# Swapping side chains on a nanobody against an Actinoplanes DUF2795 protein

The target is a DUF2795 domain-containing protein from Actinoplanes.

Target sequence: MNFGDMSFHGGIQNFGGQNTNTQNNYAAPGDQVRGLLTAIRDEHPDPSYADREIAAIRGEIADGTPEARGHVQSRLRQLAASAGSTRTVVEAAAAIGAIVAGHWPL

Starting nanobody, numbered sequentially rather than by an antibody scheme: QVKLEESGGGLVQAGGSLRLSCAASGSTSSILFTGWFRQAPGKEREFVADITSRRGSTYYADSVKGRFTIYRDNYKNTVYLQMNSLKPEDTAVYYCNAMARRPFDLYWGQGTQVTVSS

A model of the two together, with the target as the first chain:
């Protein structure tokens, strides 16, 4: 199945209100990253720090160079390291890292 | 395992108001945020607004700020989008969207049409 054509032409094609763990999301990588960053911002124990790091990450994503990809990975590690035991932040940072590793530029 | 069901779309005159609802069912305690996107014919889908589960922080696209308000009723597991001062350019299919934790699945509703006549 060609996700590129469906994701970009119809927006929400192949999604429904019955998405489950057994039915993988077809959301565009950028939509997933935006959502994961939103989750980090909400859950991080230091919201001011998280806001600054997330703004920098968004800037690097817009830049889109190979160097910017590395900066995103480094900032995600810093967000995770500063999260203490806040599980959602650590896991969301890892998820973004995996997406960025496979889909760059976004 | 989250299901989202939108309602409240319809036809309204410019300057009017509508309230969209997004009722969540299933594993709703796992939801990290709920929000809205919209898509007009021939255009890319665009973010409208979202509200986070833990802090209740709200975020809006610039095009709707000051006119739209997102809020939630945790008892009903429902998120609302109050749309005031509607303009013809707000005409679109509005999609409810949520992210659940582990494995960070995105869930989408089926969409509800909003049509704003001149």
């Amino acid at each position: 199945m060609n996700f590129g054509d469906m994701s970009f032409h119809g927006g929400i094609q192949n999604f429904g209100g019955q998405n489950t763990n057994t039915q993988n999301n077809y959301a565009a990588p950028g939509d997933q990253v935006r959502g994961l960053l939103t989750a980090i911002r909400d859950e991080h124990p230091d919201p001011s720090y998280a806001d600054r790091e997330i703004a920098a990450i968004r800037g690097e994503i817009a830049d889109g160079t190979p160097e910017a990809r590395g900066h995103v990975q480094s900032r995600l590690r810093q967000l995770a390291a500063s999260a203490g035991s806040t599980r959602t932040v650590v896991e969301a940072a890892a998820a973004i890292g995996a997406i960025v590793a496979g889909h760059w530029p976004l | 395992q989250v299901k989202l069901e939108e309602s409240g779309g319809g036809l309204v005159q410019a300057g009017g108001s509508l309230r969209l609802s997004c009722a969540a069912s299933g594993s709703t305690s796992s939801i990290l945020f709920t929000g809205w996107f919209r898509q007009a014919p021939g255009k890319e889908r665009e973010f409208v607004a979202d509200i986070t589960s833990r802090r209740g922080s709200t975020y809006y696209a610039d095009s709707v700020k000051g006119r739209f308000t997102i809020y939630r009723d945790n008892y009903k597991n429902t998120v609302y989008l109050q749309m005031n001062s509607l303009k013809p350019e707000d005409t679109a299919v509005y999609y409810c969207n949520a992210m659940a934790r582990r494995p960070f699945d995105l869930y989408w509703g089926q969409g509800t049409q909003v049509t704003v006549s001149s």

All structures here, and all verdicts on binding, are computed rather than measured.

## Step 1: R55S/Y107V

Calculations indicate that R55S/Y107V strongly disfavors complex formation. The binder's Arg55, in CDR2, hydrogen-bonds to the backbone of target Arg41, Asp42 and His44, a reach serine probably cannot match. Binder Tyr107 only grazes target Asn25, so the arginine is the likelier loss, although the variant cannot be placed reliably. The starting design remains the running best.

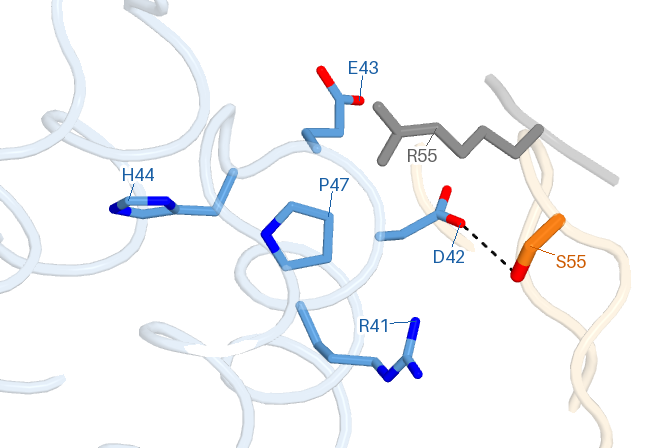
R55S beside target Arg41, Asp42 and His44, with the old side chain gray, the new one orange and target residues blue. Each close-up shows one of several predicted models, with close polar atoms joined by dashes; the text follows the consensus of the predictions, so the two can differ.

## Step 2: S57Y/L106N

For S57Y/L106N, predicted binding is higher. Binder Ser57 hardly reaches target Asp42, whereas tyrosine lies against both Arg41 and Asp42. In CDR3, Leu106 rests on target Ala27 and Gln32, and its polar replacement hydrogen-bonds to Gln32. The pose shifts, and either swap could be responsible for the gain. Both enter the running best.

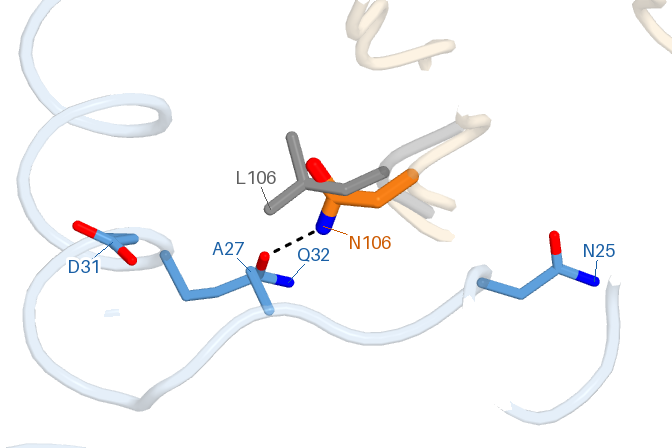
L106N with target Asn25, Ala27, Asp31 and Gln32.

## Step 3: D50P/Y59Q

According to the structural model, D50P/Y59Q decreases binding. Proline trades binder Asp50's salt bridge with target Arg34 for packing on Thr38. Glutamine leaves Tyr59's target partners, Thr38 and Arg41, for Arg34 and Arg58. New contacts form elsewhere, but apparently do not repay the lost bridge and binder Asn106's lost bond to target Gln32. Neither swap is kept.

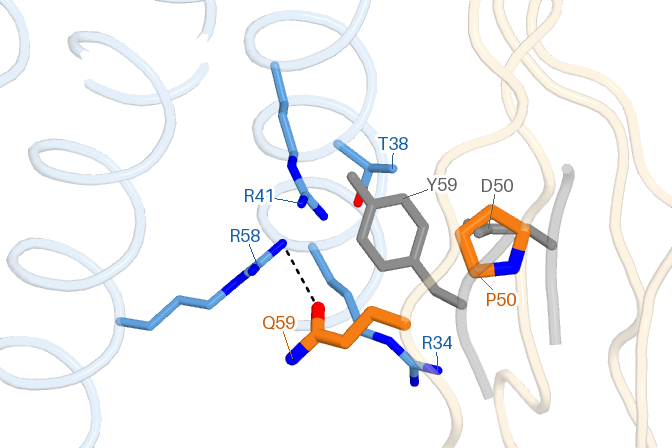
D50P/Y59Q with target Arg34, Thr38, Arg41 and Arg58.

## Step 4: D50L/R54F/R102S

One would expect the D50L/R54F/R102S variant to bind far more weakly than the running best. The swaps remove the charges that pair binder Asp50 with target Arg34 and binder Arg102 with target Glu91. They also put a nonpolar ring near acidic target Asp42. No dependable pose emerges to apportion the blame, and all three are dropped.

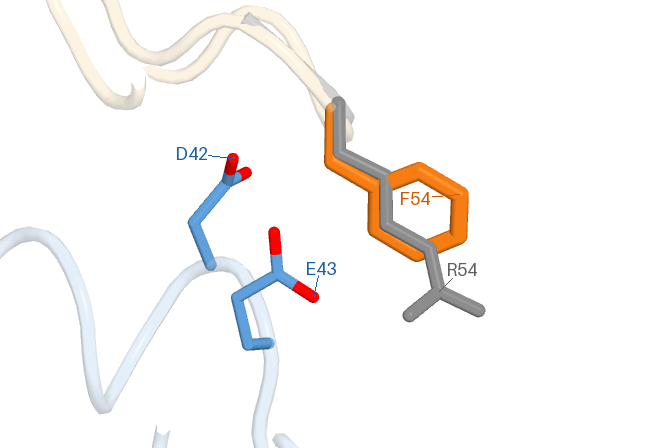
R54F laid onto the earlier design's pose, near target Asp42 and Glu43.

## Step 5: R55T/F104L

The computed affinity of R55T/F104L marks a steep decline from the running best. Threonine is probably too short for binder Arg55's bonds to the target backbone. Leucine may also cover less of the helical patch under binder Phe104, formed by target Leu36, Glu91, Ala92 and Ala95. Both explanations are inferences, since the variant's placement is uncertain. The pair is discarded.

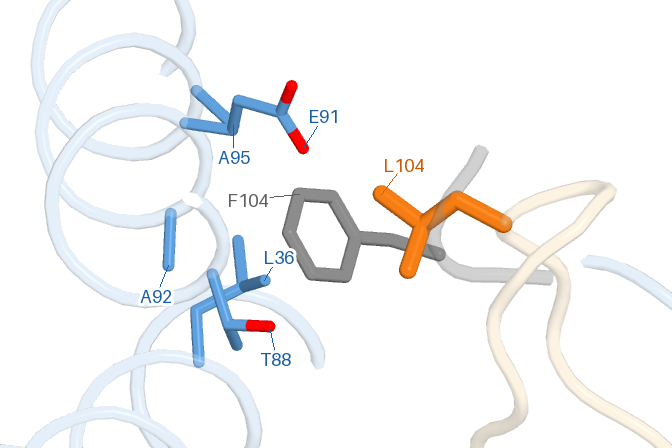
F104L overlaid on the earlier pose, among target Leu36, Glu91, Ala92 and Ala95.

## Step 6: F33Y/M99A

Calculations suggest that F33Y/M99A disfavors complex formation. Binder Phe33 touches target Gly35 and Thr38, while tyrosine keeps only Gly35. Shortening binder Met99 to alanine gives up its contact with target Leu36. The pose moves, and binder Asn106 loses its bond to target Gln32. Thinner packing plausibly explains the decline, and the running best stands.

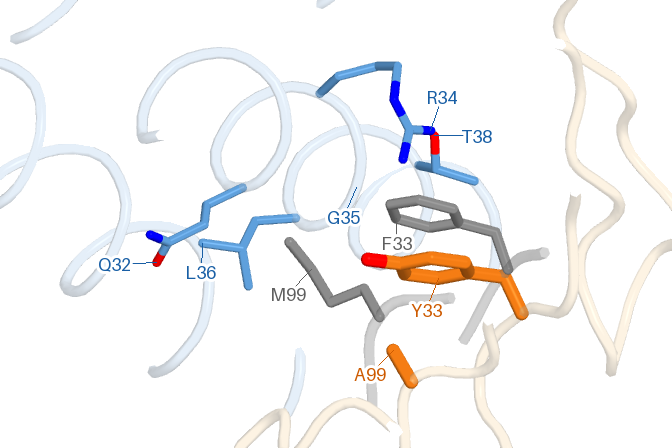
F33Y/M99A with target Gly35, Leu36 and Thr38.

## Step 7: Y57D

For Y57D, modelled binding is much lower. Aspartate forms a salt bridge with target Arg41, but sacrifices the ring's packing and brings a negative charge close to target Asp42. Those costs seem to outweigh the bridge, a reminder to check the neighbors of any charge one pairs with. Tyr57 stays in the binder.

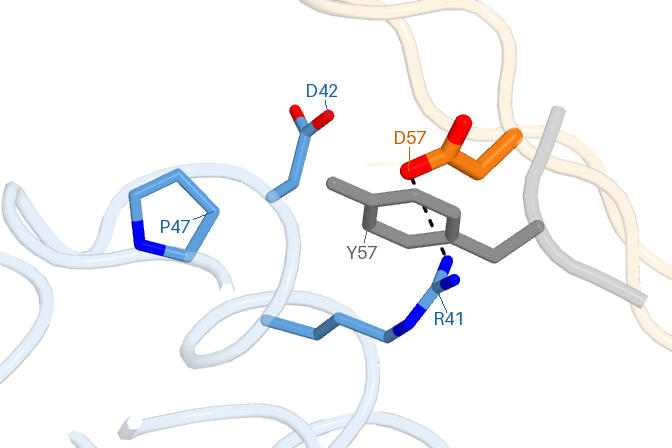
Y57D with target Arg41, Asp42 and Pro47.

## Step 8: Y57E/R102W

In the structural model, Y57E/R102W sharply decreases binding. Glutamate may suffer as aspartate does, losing the ring's packing while facing target Asp42. Tryptophan, meanwhile, cannot reproduce binder Arg102's salt bridge with target Glu91. There is no trustworthy pose to confirm either idea, and neither swap goes forward.

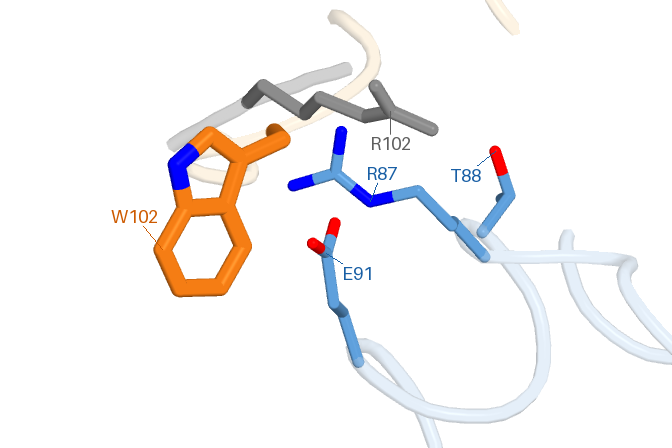
R102W placed on the earlier pose, beside target Arg87, Thr88 and Glu91.

## Step 9: L32V/R101V

The L32V/R101V variant is expected to bind much less tightly than the running best. Binder Leu32 spans target Ala39 and Thr88, but valine reaches only Ala39. Val101 packs against target Thr88, Glu91 and Ala92 at the price of Arg101's salt bridge to Glu43 and hydrogen bond to Thr88. The pose shifts and binder Arg55 and Arg102 lose contacts too, suggesting that the disruption spreads. Both swaps are dropped.

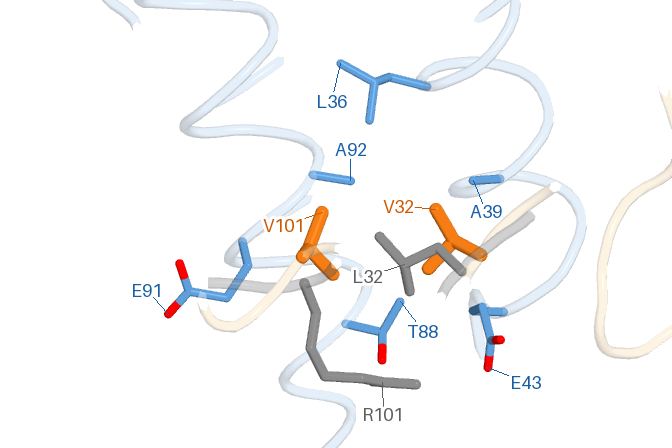
L32V/R101V with target Ala39, Glu43, Thr88 and Glu91.

## Step 10: F33V

For F33V, computed affinity improves on the running best. This CDR1 side chain moves its contacts from target Gly35 and Thr38 to Thr38 and Ala39, and binder Tyr59 gains packing against target Arg58. A compact, branched residue may fit this helix more comfortably than a ring. The swap comes alone, so it earns the credit, and it is carried forward.

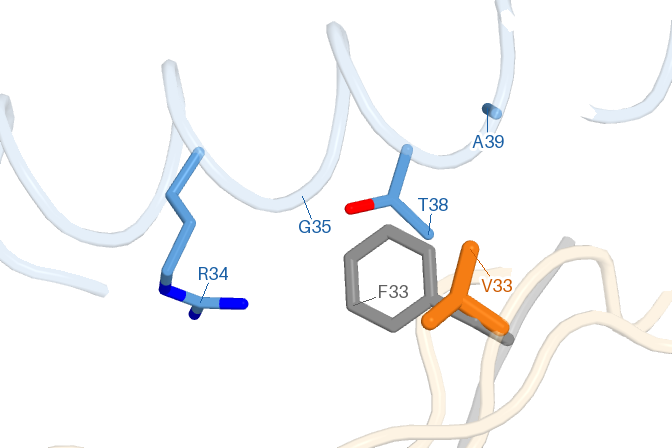
F33V with target Gly35, Thr38 and Ala39.

## Step 11: Y59W/M99T/F104T

Calculations indicate that Y59W/M99T/F104T heavily disfavors the complex. Binder Met99 and Phe104 both cover target Leu36, which small, polar threonines would probably do poorly. Tryptophan also adds bulk where binder Tyr59 meets target Arg34 and Arg58. The variant finds no convincing pose, and the running best is unchanged.

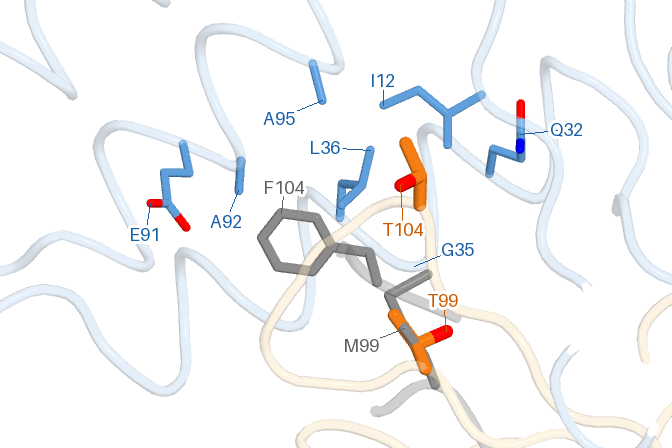
M99T/F104T superimposed on the earlier pose, near target Gly35, Leu36, Ala92 and Ala95.

## Step 12: R55L/Y57E/D105W

For R55L/Y57E/D105W, predicted binding is lower. Leucine retains binder Arg55's main-chain bond and packing with target Asp42, but not its bonds to the target backbone. Binder Glu57 exchanges ring packing for a salt bridge with target Arg41. Binder position 105, previously almost idle, now meets target Phe15. In the shifted pose these additions apparently fall short, and none of the swaps is kept.

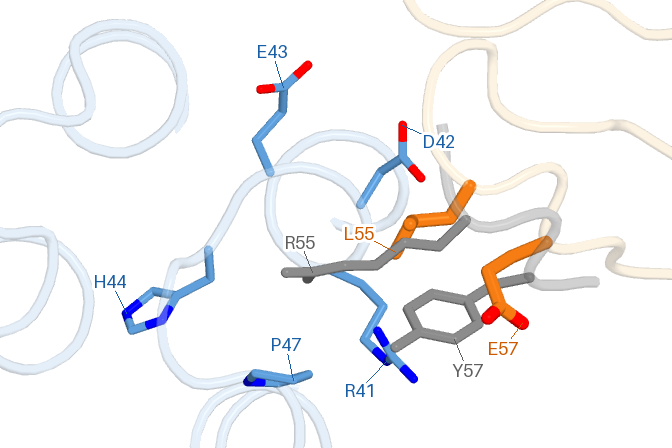
R55L/Y57E with target Arg41, Asp42, His44 and Pro47.

## Step 13: T52S/S53A

According to the model, T52S/S53A increases binding. Serine preserves binder Thr52's hydrogen bond and packing with target Asp42 while letting go of Thr38. Binder Ala53 bonds to Asp42 through its backbone, where Ser53 merely brushed it. Smaller side chains may let CDR2 settle around this aspartate, even though binder Asp50's bridge to target Arg34 disappears. Both swaps join the running best.

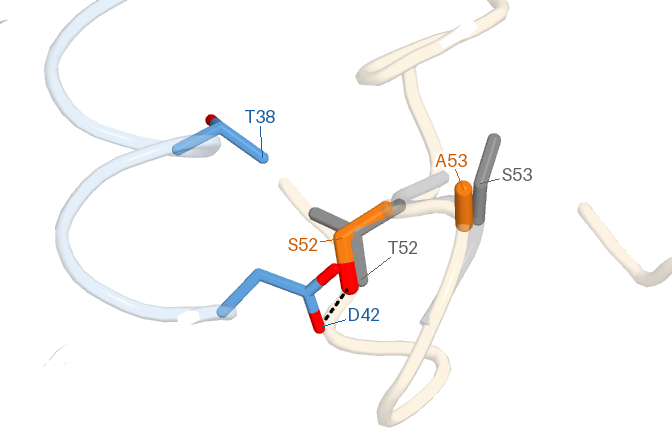
T52S/S53A with target Thr38 and Asp42.

## Step 14: A53S/G56S

One would expect A53S/G56S to bind about as tightly as the running best. Binder position 53 keeps its backbone bond to target Asp42 with serine restored, so that bond does not require alanine. Position 56 only skims Asp42 with either residue. The running best retains Ala53 and Gly56.

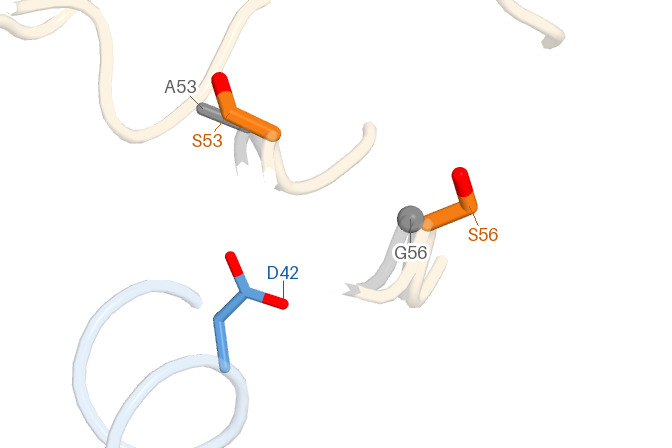
A53S/G56S with target Asp42.

## Step 15: S52R/R55E/Y57W

The predicted affinity of S52R/R55E/Y57W falls far below that of the running best. All three binder positions contact target Asp42. Arginine and tryptophan could crowd it, while glutamate would repel it and cannot donate Arg55's hydrogen bonds. Without a reliable pose these remain possibilities, and the swaps are set aside.

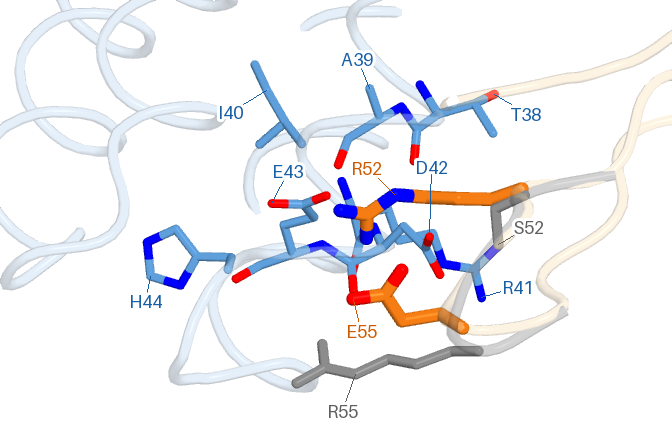
S52R/R55E laid onto the earlier pose, near target Arg41, Asp42, Glu43 and His44.

## Step 16: Y57F/D105S

Calculations find Y57F/D105S roughly neutral toward complex formation. Phenylalanine lies against target Arg41 and Asp42 just as tyrosine does, suggesting that the ring matters more than its hydroxyl. Binder Ser105 grazes target Asn25, where aspartate had no lasting partner. Binder Arg55 and Phe104 lose some hydrogen bonding at no evident net cost. The running best stays as it is.

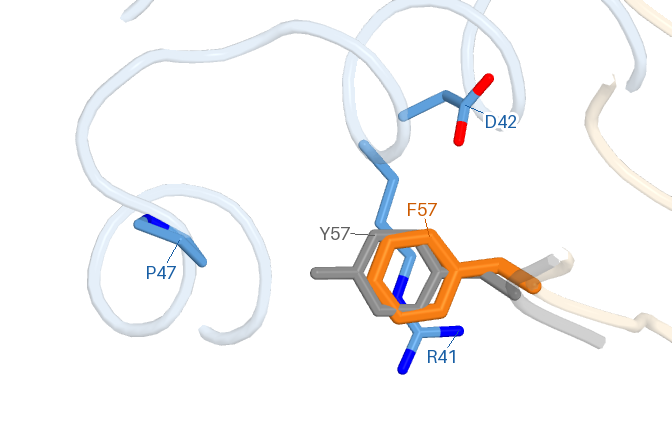
Y57F with target Arg41, Asp42 and Pro47.

## Step 17: M99L/P103G/D105S

For M99L/P103G/D105S, computed binding is higher. Leucine keeps binder Met99's packing on target Gly35 and Leu36, though not Gln32, while positions 103 and 105 end up without stable contacts. Elsewhere, binder Asp50 gains a hydrogen bond and packing with target Thr38, and binder Arg102 no longer sits near the like charge of target Arg87. The swapped residues' own contacts do not explain the gain, which may reflect an adjustment of CDR3. All three are adopted.

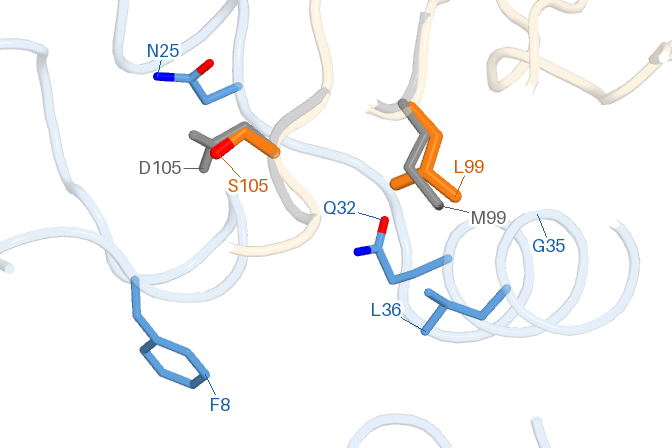
M99L/D105S with target Asn25, Gln32, Gly35 and Leu36.

## Step 18: V33H/R54T/Y107L

The structural model predicts that V33H/R54T/Y107L decreases binding. Histidine bonds to the backbone of target Gly35 but loses valine's contact with Ala39. Threonine hydrogen-bonds to target Asp42 but forfeits binder Arg54's salt bridge with target Glu43. Binder position 107 makes little contact either way. Those losses, along with binder Asp50's separation from target Thr38, may outweigh the new bonds. The swaps are not kept.

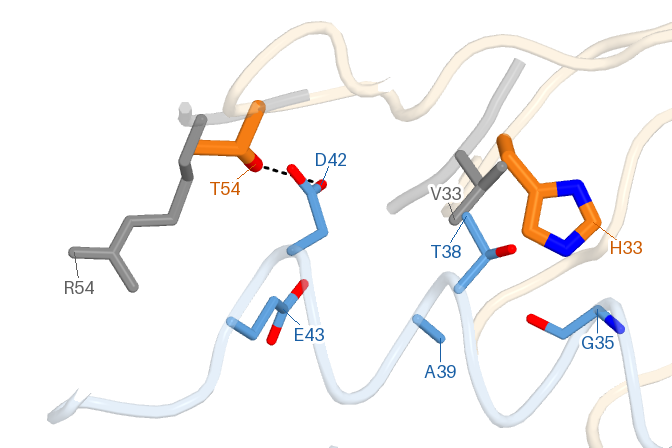
V33H/R54T with target Gly35, Ala39, Asp42 and Glu43.

## Step 19: T28V/A100T/N106Y

One would expect T28V/A100T/N106Y to bind more weakly than the running best. Binder positions 28 and 100 have no lasting target partners before or after. Tyrosine replaces Asn106's hydrogen bond to target Gln32 with broader packing and bonds to the backbone of target Asn25 and Asp31. However, binder Phe104 loses its own bond to Gln32, and binder Trp108 stops packing on target Asn24. The contacts do not clearly explain the decline, and the running best holds.

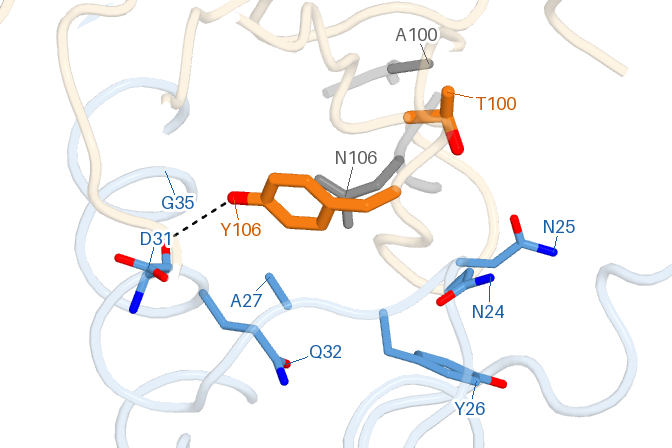
A100T/N106Y with target Asn24, Asn25, Asp31 and Gln32.

## The resulting design

The overall best comes from step 17 and carries F33V/T52S/S53A/S57Y/M99L/P103G/D105S/L106N. It is predicted to bind far better than the starting nanobody, with a confidently modelled interface.

Final sequence: QVKLEESGGGLVQAGGSLRLSCAASGSTSSILVTGWFRQAPGKEREFVADISARRGYTYYADSVKGRFTIYRDNYKNTVYLQMNSLKPEDTAVYYCNALARRGFSNYWGQGTQVTVSS

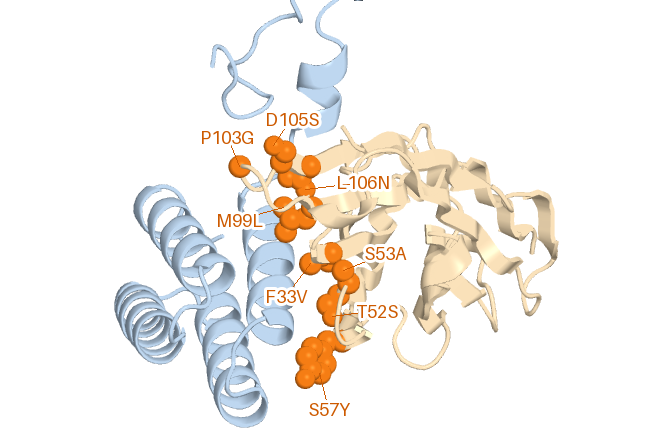
The whole final complex, with the target pale blue, the binder pale orange and side chains that differ from the start as orange spheres.

## What this target wants from a binder

The predictions favor a CDR2 that wraps target Asp42, using a small hydroxyl side chain at binder position 52 and the backbone of positions 53 to 55. Binder Arg54 pairs with target Glu43, and Arg55 reaches the target backbone. Position 57 suits tyrosine or, apparently, phenylalanine.

Against the target's helices, the models favor nonpolar binder residues: Leu32 and compact Val33 around target Ala39, and Leu99 and Phe104 over target Leu36. Polar contacts surround them, linking binder Asp50 to target Thr38, binder Arg101 to target Glu43 and Thr88, and binder Asn106 to target Gln32. Binder Tyr59 rests against target Arg34 and Arg58.

The clearest thing to avoid is an acid at binder position 57, despite the salt bridge it can make. Every variant replacing binder Asp50, Arg54, Arg55, Tyr59, Arg101, Arg102 or Phe104 is also predicted to bind worse, as are those with alanine or threonine at 99, although these swaps always come with others. On balance, the predictions favor keeping the long arginines and the nonpolar cover while making modest changes of size around them.